Researcher: The target is the bacterial pyrroloquinoline quinone biosynthesis protein PqqD, and the binder is a nanobody. Residues are numbered sequentially along each chain.
Target sequence: MLNKKLKLSPSVLKRFEPSVGYCFYNARNKACINTDYTSGTIVAALDGTLSVKEVLDILLENNKDVSSETLKEKLVNIFETLLKEEFLDEID
Starting nanobody, the first reference: QVQLQESGGGLVQAGGSLRLSCAASGSTSSIDAMGWYRQAPGKEREFVAGITRSGSTNYADSVKGRFTISRDNDTVYLQMNSLKPEDTAVYYCAAGRGLPGGLIALYKYWGQGTQVTVSS

Structure prediction before any mutation:
């Protein structure tokens, strides 16, 4: 996982909802995912230029009070779920 | 695998109330999250309300305080009070699983939709 570069699938439409966070609709399989603001912002910005490890390192630098192991587990679980449900594509 | 059957839509005057119901059947053991989305003509489908088996609820800002989601096993209800013309839409029941962390829910199963029309 950590060495993978991930990109939001072209089939996914995103919408920001101030009281909810982000809603992602996958036109390919008609699934929807709701996220909080922070997670949705991360997912919406995935364009394949950063590895999962690089995303984690950026988040840790900006969230000094969060355990690196806890954040890693959450991020990996998020990305594994989104890959399985075809919201993300893996680049090389 | 999972079928969703909605009921309760209709025509109502502004300020009125409606109650939507949605029953899930089939392979429902995999369902944790149930909820409602809506789509007005010419607009994208938007989240309205969701509820998990543990009873955690979540609402869009535009409906908070006016709509109440509730659940009895694999049947979900949406009590819609103080309805406004902007609530006019097709309302879709949605079902799927709750997600950990910053992911709240994944909705993969959809009903066929029920029309709600709020006249001014």
């Amino acid at each position: 996982m950590l060495n993978k570069k991930l990109k939001l699938s072209p089939s996914v439409l995103k919408r920001f909802e101030p009281s909810v966070g982000y809603c992602f609709y996958n036109a390919r399989n008609k699934a929807c995912i709701n996220t909080d603001y922070t997670s949705g912002t991360i997912v919406a910005a995935l364009d394949g230029t950063l590895s999962v490890k690089e995303v984690l390192d950026i988040l840790l630098e900006n969230n000094k009070d969060v355990s690196s192991e806890t954040l890693k587990e959450k991020l990996v679980n998020i990305f594994e779920t989104l890959l399985k449900e075809e919201f993300l594509d893996e680049i090389d | 695998q999972v079928q969703l059957q909605e009921s309760g839509g209709g025509l109502v005057q502004a300020g009125g109330s409606l109650r939507l119901s949605c029953a899930a059947s089939g392979s429902t053991s995999s369902i944790d999250a149930m909820g409602w989305y809506r789509q007005a003509p010419g607009k994208e489908r938007e989240f309205v309300a969701g509820i998990t088996r543990s009873g955690s609820t979540n609402y869009a800002d535009s409906v908070k305080g006016r709509f109440t989601i509730s659940r009895d096993n694999d049947t979900v209800y949406l009590q819609m009070n103080s309805l406004k013309p902007e609530d006019t839409a097709v309302y879709y029941c949605a079902a799927g699983r709750g997600l950990p962390g910053g992911l709240i829910a994944l909705y993969k199963y959809w009903g066929q939709g029920t029309q709600v029309t709020v006249s001014s």
Every structure and binding effect discussed here is computed; none has been measured.

Researcher: The first variant changes three CDR3 residues: glycine 102 to leucine, leucine 103 to isoleucine and lysine 108 to aspartate. In the reference, Gly102 pairs backbone to backbone with the target's Asp36, Leu103 rests on Thr35, Ile78 and Thr81, and Lys108 forms a salt bridge with Glu85. True or false: these mutations are predicted to make a weaker binder.

Modeller: True, and by a wide margin. The model gives no reliable pose, so the new contacts can't be read. One likely problem is that aspartate 108 would set a negative charge near the target's Glu85, but the three mutations aren't separated. The reference stays.

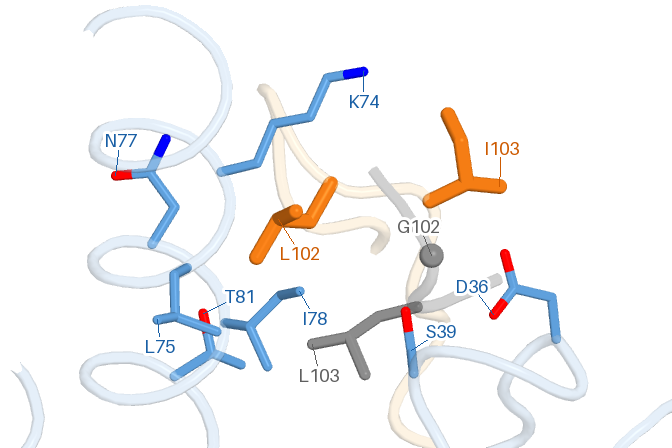
Leucine 103 to isoleucine and glycine 102 to leucine, laid onto the earlier pose near the target's Asp36, Ile78 and Thr81; old side chains are gray, new ones orange and target residues blue. Each close-up shows one of several predicted models, with close polar atoms joined by dashes; some don't hold up in repeat predictions, and the text doesn't count them.

Researcher: Now leucine 106 to isoleucine alone, in CDR3. Leu106 lies against the target's Ile33 and Glu85. Is the mutation predicted to undermine what the reference does well?

Modeller: No, it is predicted to build on it, and this variant becomes the reference. Ile106 keeps both contacts and also reaches Ala31. That extra nonpolar contact may be what helps.

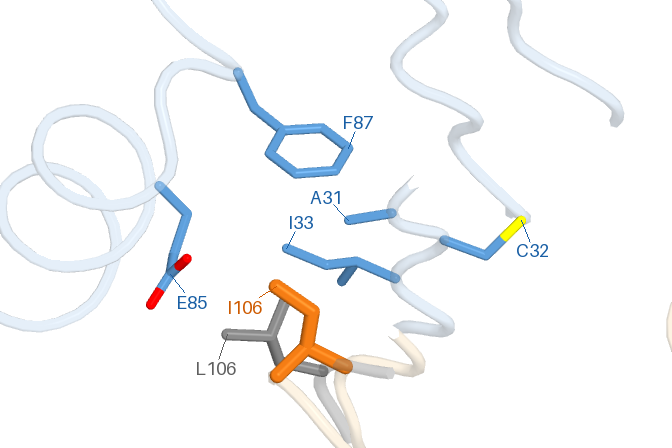
Leucine 106 to isoleucine, with the target's Ala31, Ile33 and Glu85.

Researcher: Next come tyrosine 59 to serine in CDR2, with glycine 98 to valine and isoleucine 106 back to leucine in CDR3. Tyr59 only grazes the target's Ser19 and Val20, Gly98 has no steady contact, and Ile106 touches Ala31, Ile33 and Glu85. Is this variant predicted to bind worse than the reference?

Modeller: No, better, so it is the new reference. Ser59 gains a hydrogen bond from its backbone to Ser19, Val98 still touches nothing steadily, and Leu106 gives up Ala31. The rest of CDR3 resettles: Leu103 takes over the backbone pairing with Asp36, Pro100 reaches Asn77, and Arg97 exchanges its salt bridge with Glu85 for a hydrogen bond to Thr81. The gain can't be assigned to any one mutation.

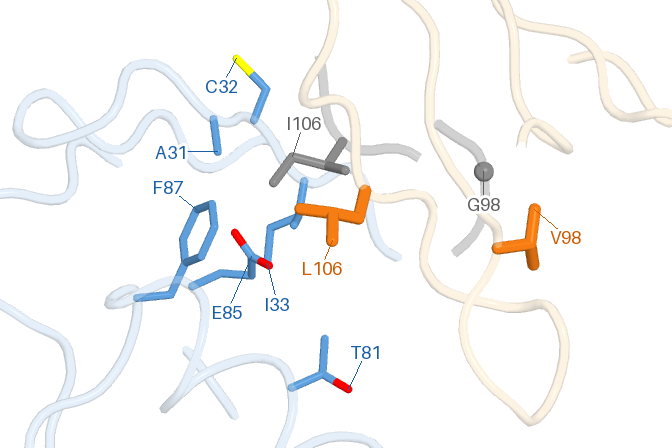
Isoleucine 106 to leucine and glycine 98 to valine, with the target's Ala31, Ile33 and Glu85.

Researcher: Lysine 108 to leucine, alone. Lys108 both lies against the target's Glu85 and forms a salt bridge with it. Is it correct to say that this variant is predicted to outperform the reference?

Modeller: Incorrect; it is predicted to bind far more weakly, and the reference stays. Leu108 still rests on Glu85, but the salt bridge is gone. Leucine has no charge to answer the glutamate, which probably explains the drop.

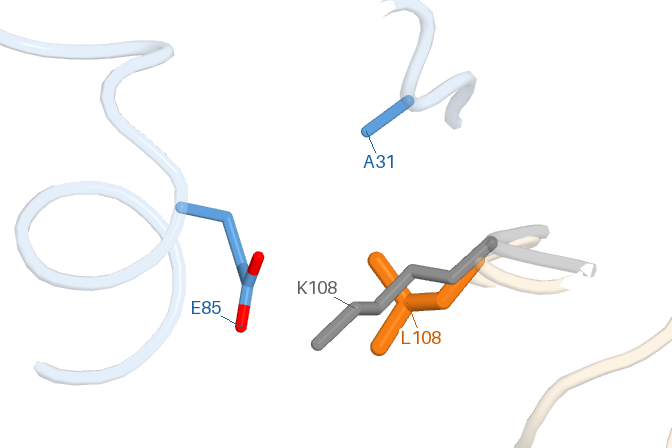
Lysine 108 to leucine, with the target's Ala31 and Glu85.

Researcher: Serine 59 back to tyrosine, isoleucine 104 to arginine and alanine 105 to glutamate. Ser59 has its backbone bond to the target's Ser19, Ile104 rests on Thr35, Ser39 and Ile78, and Ala105 pairs through its backbone with Asn34. Is the set tolerated without loss of predicted affinity?

Modeller: Yes, predicted affinity is about unchanged, so the reference stays. Tyr59 again only grazes Ser19 and Val20, and Glu105 keeps the backbone pairing. Arg104 lies along Thr35 and Asp36 and bonds to the backbone of Val20. Its positive charge near Asp36 may help offset hydrogen bonds lost by the binder's Tyr37 and Arg97.

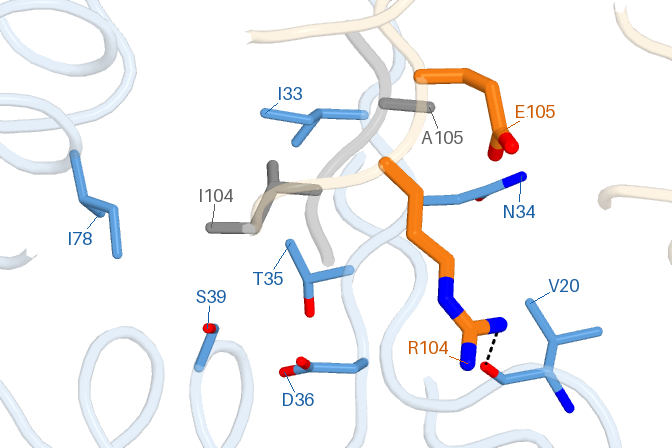
Isoleucine 104 to arginine and alanine 105 to glutamate, with the target's Val20, Asn34, Thr35 and Asp36.

Researcher: Proline 100 to glutamate, leucine 103 to lysine and lysine 108 to histidine. Pro100 rests on the target's Asn77, Leu103 pairs with and lies against Asp36, and Lys108 holds Glu85. True or false: this makes a weaker binder, by prediction.

Modeller: True, it is predicted to be weaker, and the reference stays. Glu100 moves to Lys74 and Ile78, Lys103 keeps only the backbone pairing, and His108 merely skims Ala31 and Glu85. Histidine is smaller than lysine and often uncharged, so it may be a poor partner for Glu85, though the mutations came together.

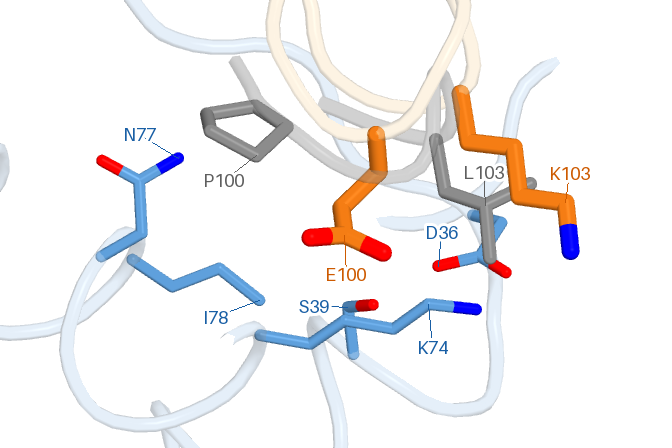
Leucine 103 to lysine and proline 100 to glutamate, with the target's Asp36, Lys74, Asn77 and Ile78.

Researcher: Leucine 99 to alanine, isoleucine 104 to leucine and lysine 108 to arginine. Leu99 sits against the target's Ile78 and Thr81, Ile104 against Thr35, Ser39 and Ile78, and Lys108 holds Glu85. Do these mutations undermine the reference's predicted strengths?

Modeller: Yes, severely; predicted binding falls a long way, and the reference stays. Arg108 keeps the salt bridge, and Leu104 finds Ile33, Thr35 and Leu82. Ala99, however, only brushes Thr81. Alanine is probably too small to fill leucine's place, although this variant doesn't isolate it.

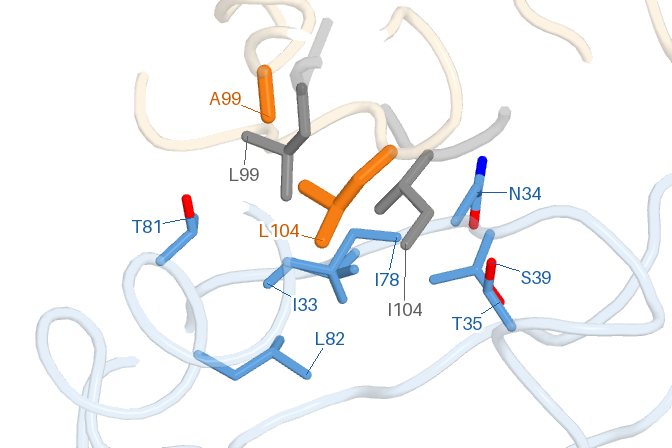
Isoleucine 104 to leucine and leucine 99 to alanine, with the target's Ile33, Thr35, Ile78 and Thr81.

Researcher: Asparagine 58 to phenylalanine in CDR2, plus leucine 99 to histidine and tyrosine 107 to valine in CDR3. Asn58 touches the target's Val20, Leu99 covers Ile78 and Thr81, and Tyr107 pairs backbone to backbone with Cys32. Is the variant predicted to be worse than the reference?

Modeller: Yes, far worse, so the reference stays. The predicted pose is too uncertain to interpret. Polar histidine may suit the nonpolar Ile78 less well than leucine does, but any of the three could be responsible.

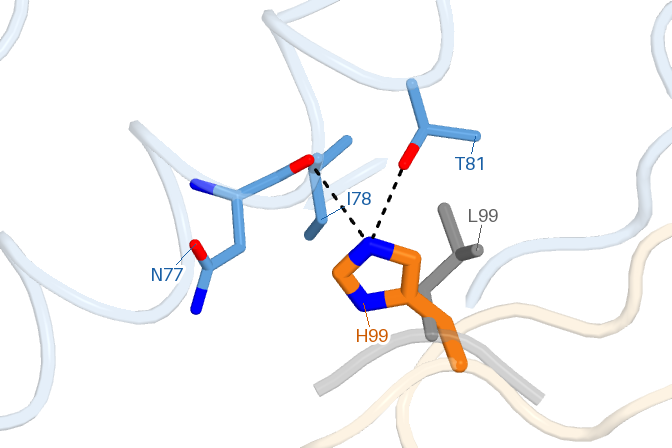
Leucine 99 to histidine, with the target's Asn77, Ile78 and Thr81.

Researcher: Proline 100 to threonine, isoleucine 104 to valine and tyrosine 107 to arginine. Pro100 touches the target's Asn77, Ile104 meets Thr35, Ser39 and Ile78, and Tyr107 pairs with Cys32. Is it correct that this variant is predicted to outperform the reference?

Modeller: Incorrect; it is predicted to underperform, and the reference stays. Thr100 shifts to Lys74 and Ile78. Arg107 keeps the backbone pairing and adds a hydrogen bond to Asn34. Val104 loses Ser39, perhaps because valine is smaller than isoleucine, but its share of the loss is unknown.

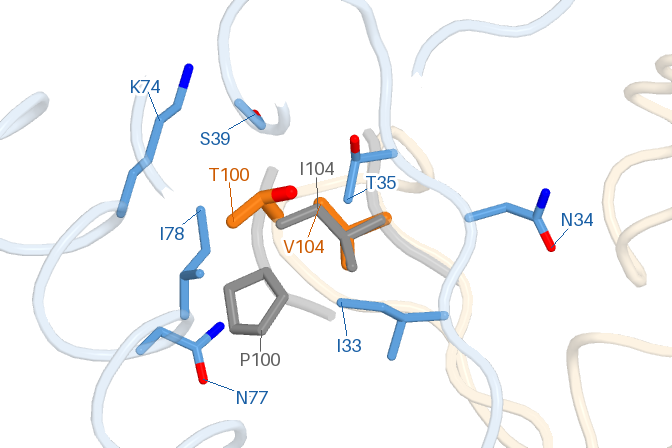
Isoleucine 104 to valine and proline 100 to threonine, with the target's Thr35, Ser39, Asn77 and Ile78.

Researcher: Serine 59 to threonine, leucine 106 to lysine and lysine 108 to threonine. Ser59 bonds through its backbone to the target's Ser19, Leu106 lies on Ile33 and Glu85, and Lys108 holds Glu85. Is this tolerated without loss of predicted affinity?

Modeller: No, much of the predicted affinity is lost, and the reference stays. No dependable pose emerges. Threonine 108 can't supply lysine's charge opposite Glu85, a plausible part of the problem, but the mutations remain entangled.

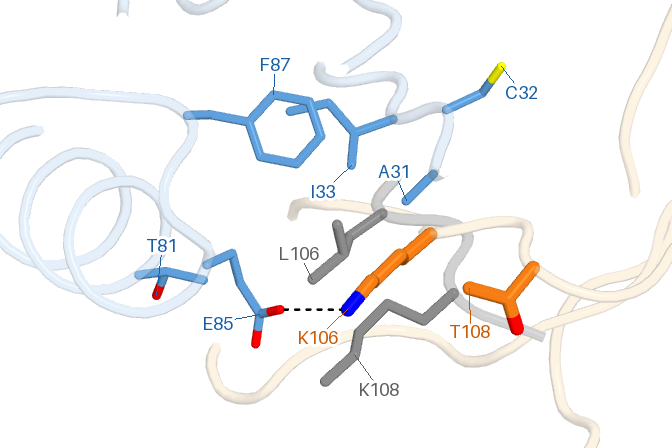
Leucine 106 to lysine and lysine 108 to threonine, with the target's Ala31, Ile33 and Glu85.

Researcher: Alanine 105 to glycine, alone. Ala105 pairs backbone to backbone with the target's Asn34. True or false: the mutation is predicted to weaken binding.

Modeller: True, and the predicted loss is large; the reference stays. Gly105 keeps the same pairing. Elsewhere, the binder's Glu44 loses its salt bridge with Arg15, and Arg97 its hydrogen bond to Thr81. These contacts don't clearly explain so large an effect.

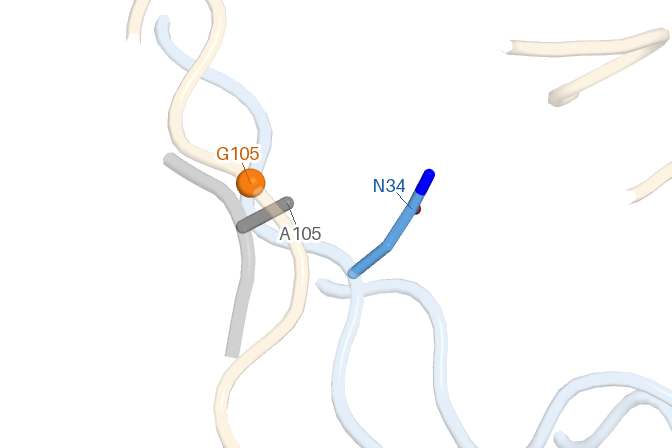
Alanine 105 to glycine, with the target's Asn34.

Researcher: Leucine 99 to glycine, also alone. Leu99 covers the target's Ile78 and Thr81. Does this undermine what the reference is predicted to do well?

Modeller: Yes, the variant is predicted to be weaker, and the reference stays. Gly99 has no steady contact. Leu103 moves onto Lys74 and Ile78, and Ile104 reaches Thr81, but that doesn't restore predicted binding. Glycine has no side chain to fill the gap, the likely reason.

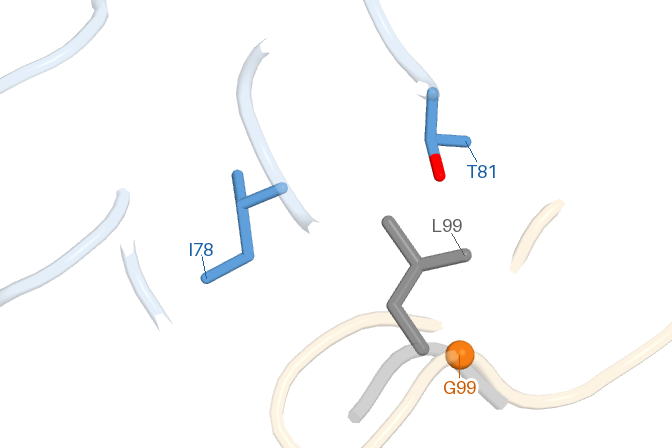
Leucine 99 to glycine, with the target's Ile78 and Thr81.

Researcher: Serine 59 to isoleucine, leucine 103 to histidine and alanine 105 to arginine. Ser59 has its backbone bond to the target's Ser19, Leu103 pairs with and rests on Asp36, and Ala105 pairs with Asn34. Is this variant predicted to be worse than the reference?

Modeller: No, it is predicted to be better and becomes the reference. Ile59 only grazes Ser19 and Val20, while Arg105 keeps its backbone pairing. His103 keeps both earlier contacts and adds a hydrogen bond to Asp36. A polar side chain beside that acidic residue may help, though the three mutations share the credit.

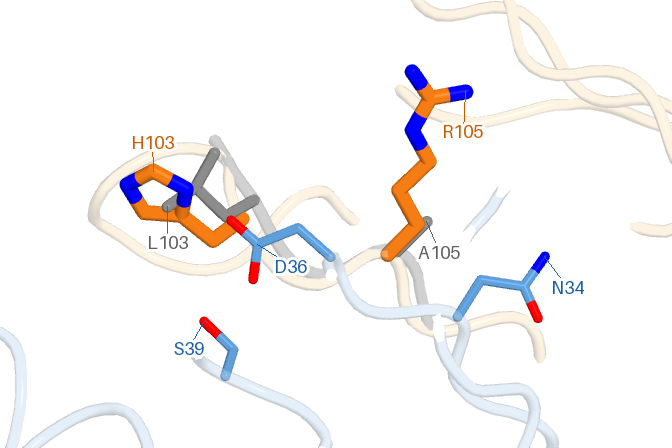
Leucine 103 to histidine and alanine 105 to arginine, with the target's Asn34, Asp36 and Ser39.

Researcher: Leucine 99 to phenylalanine, alone. Leu99 still covers the target's Ile78 and Thr81. Is it correct to say that this variant is predicted to outperform the reference?

Modeller: Incorrect; weaker binding is predicted, and the reference stays. Phe99 touches the same two residues, but Pro100 loses Asn77, Ile104 swaps Ile33 for Ile78, and Tyr37 loses its hydrogen bond to Asn34. The bulkier aromatic ring may disturb its neighbours.

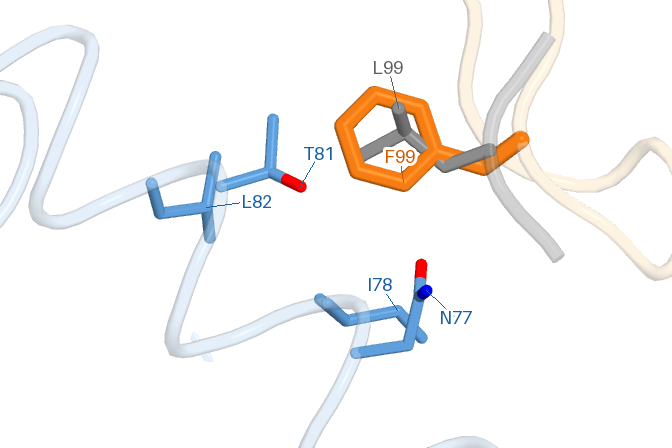
Leucine 99 to phenylalanine, with the target's Asn77, Ile78 and Thr81.

Researcher: Isoleucine 59 to methionine, isoleucine 104 to valine and leucine 106 to tyrosine. Ile59 grazes the target's Ser19 and Val20, Ile104 rests on Ile33, Thr35 and Ser39, and Leu106 on Ile33 and Glu85. Is the set tolerated without loss of predicted affinity?

Modeller: No, the predicted loss is large, and the reference stays. Met59 still just grazes its neighbours. Tyr106 keeps leucine's contacts and adds a hydrogen bond to Glu85. Val104 holds Thr35 but trades Ile33 and Ser39 for Ile78; its smaller side chain may contribute to the loss.

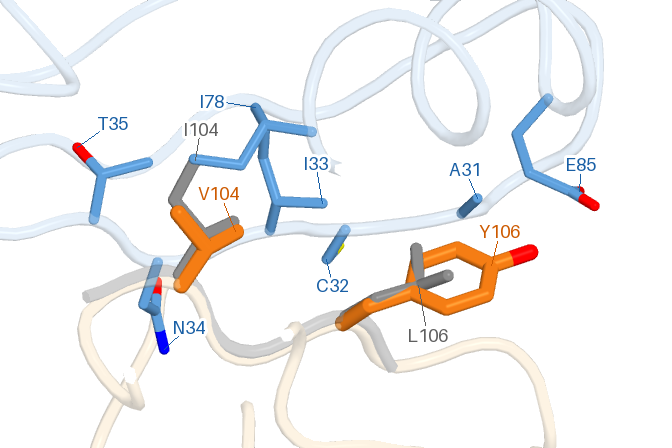
Leucine 106 to tyrosine and isoleucine 104 to valine, with the target's Ile33, Thr35, Ile78 and Glu85.

Researcher: Glycine 101 to aspartate, arginine 105 to valine and leucine 106 to methionine. Gly101 skims the target's Lys74, Arg105 pairs through its backbone with Asn34, and Leu106 lies on Ile33 and Glu85. True or false: the result is a weaker predicted binder.

Modeller: True, much weaker, so the reference stays. Asp101 now sits against Ile78, Val105 keeps the pairing, and Met106 adds Phe87 to leucine's contacts. In the framework, Tyr37, Phe47 and Asp61 each lose a contact. The contacts alone don't account for the size of the drop.

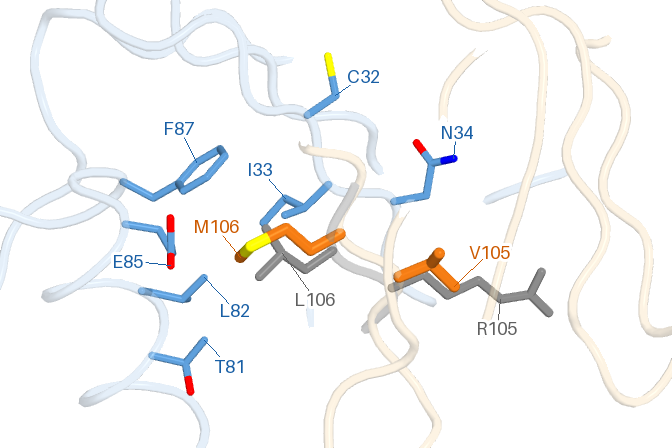
Leucine 106 to methionine and arginine 105 to valine, with the target's Ile33, Asn34, Glu85 and Phe87.

Researcher: Leucine 99 to valine, histidine 103 to leucine and arginine 105 to glycine. Leu99 covers the target's Ile78 and Thr81, His103 has its backbone pairing, hydrogen bond and packing at Asp36, and Arg105 pairs with Asn34. Do these undermine the reference's predicted binding?

Modeller: Yes, heavily, and the reference stays. Val99 keeps Thr81 but loses Ile78, Leu103 leaves Asp36 for Lys74, and Gly105 keeps its pairing. Leucine's nonpolar side chain can't replace histidine's hydrogen bond, which may be part of the loss.

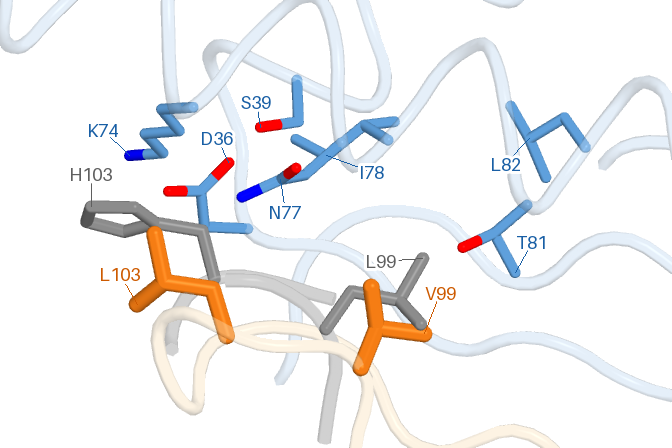
Histidine 103 to leucine and leucine 99 to valine, with the target's Asp36, Lys74, Ile78 and Thr81.

Researcher: Arginine 97 to glutamine, alone in CDR3. Arg97 only brushes the target's Thr81. Is this variant predicted to be worse than the reference?

Modeller: No, the two are predicted to be comparable, and the reference stays. Gln97 makes no steady contact, and Tyr37 loses its hydrogen bond to Asn34. Arg97 probably had little to lose here.

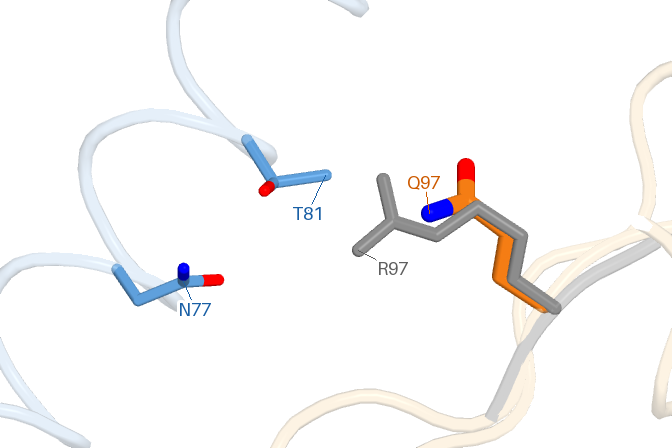
Arginine 97 to glutamine, with the target's Asn77 and Thr81.

Researcher: Arginine 105 to tryptophan, leucine 106 to lysine and lysine 108 to tyrosine. Arg105 pairs with the target's Asn34, Leu106 rests on Ile33 and Glu85, and Lys108 bridges to Glu85. Is it correct that this variant is predicted to outperform the reference?

Modeller: Incorrect; it is predicted to fall far short, and the reference stays. Again the pose can't be trusted in detail. Tyrosine 108 lacks the positive charge that suits Glu85, one probable factor among three mutations.

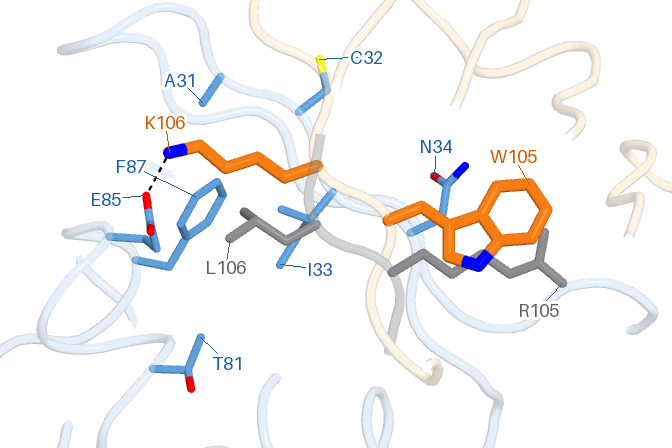
Leucine 106 to lysine and arginine 105 to tryptophan, with the target's Ile33, Asn34 and Glu85.

Researcher: Which design stands at the end?

Modeller: The one carrying isoleucine 59, valine 98, histidine 103 and arginine 105, with leucine 106 as at the start. It is predicted to bind far better than the starting nanobody.
Final design: QVQLQESGGGLVQAGGSLRLSCAASGSTSSIDAMGWYRQAPGKEREFVAGITRSGSTNIADSVKGRFTISRDNDTVYLQMNSLKPEDTAVYYCAAGRVLPGGHIRLYKYWGQGTQVTVSS

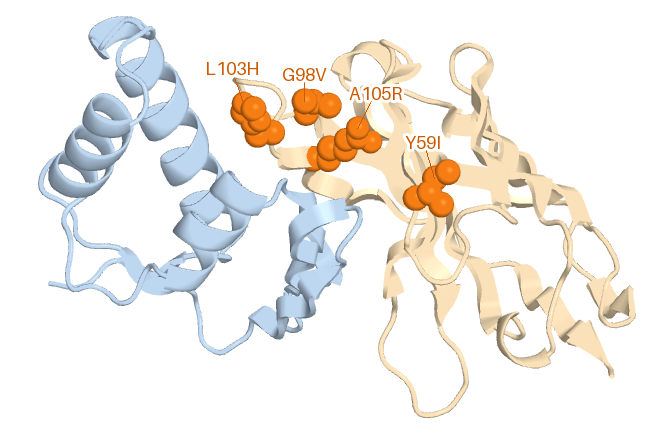
The whole final complex, with the target pale blue, the binder pale orange and the side chains that differ from the start as orange spheres.

Researcher: So what does this target want from a binder?

Modeller: The predictions favor a positive charge at 108, facing the target's Glu85. Lysine to leucine alone is very costly, and every other replacement there sits in a losing variant. Even arginine, which keeps the salt bridge, does so, but alongside alanine 99.

At 99, they favor leucine against Ile78 and Thr81. Glycine and phenylalanine each lose on their own, and alanine, valine and histidine lose in company. At 106, a mid-sized nonpolar side chain suits Ile33: both leucine and isoleucine appear in improved designs, while lysine, tyrosine and methionine appear only in losing sets.

Histidine looks good at 103 beside Asp36, though its benefit is never isolated. Isoleucine is the safest choice at 104; arginine is tolerated in one set, while valine and leucine occur only in losing ones. At 105, avoid glycine: it is costly alone in place of alanine, even with the backbone pairing to Asn34 intact. Arginine fits there in the best design.

Positions 59 and 97 seem more forgiving. The framework also carries much of the interface: Tyr37 and Trp110 at Cys32, Glu46 at Arg15, Phe47 at Val20 and Asp61 at Ser19. None of these is mutated, so keeping them is prudent rather than proven.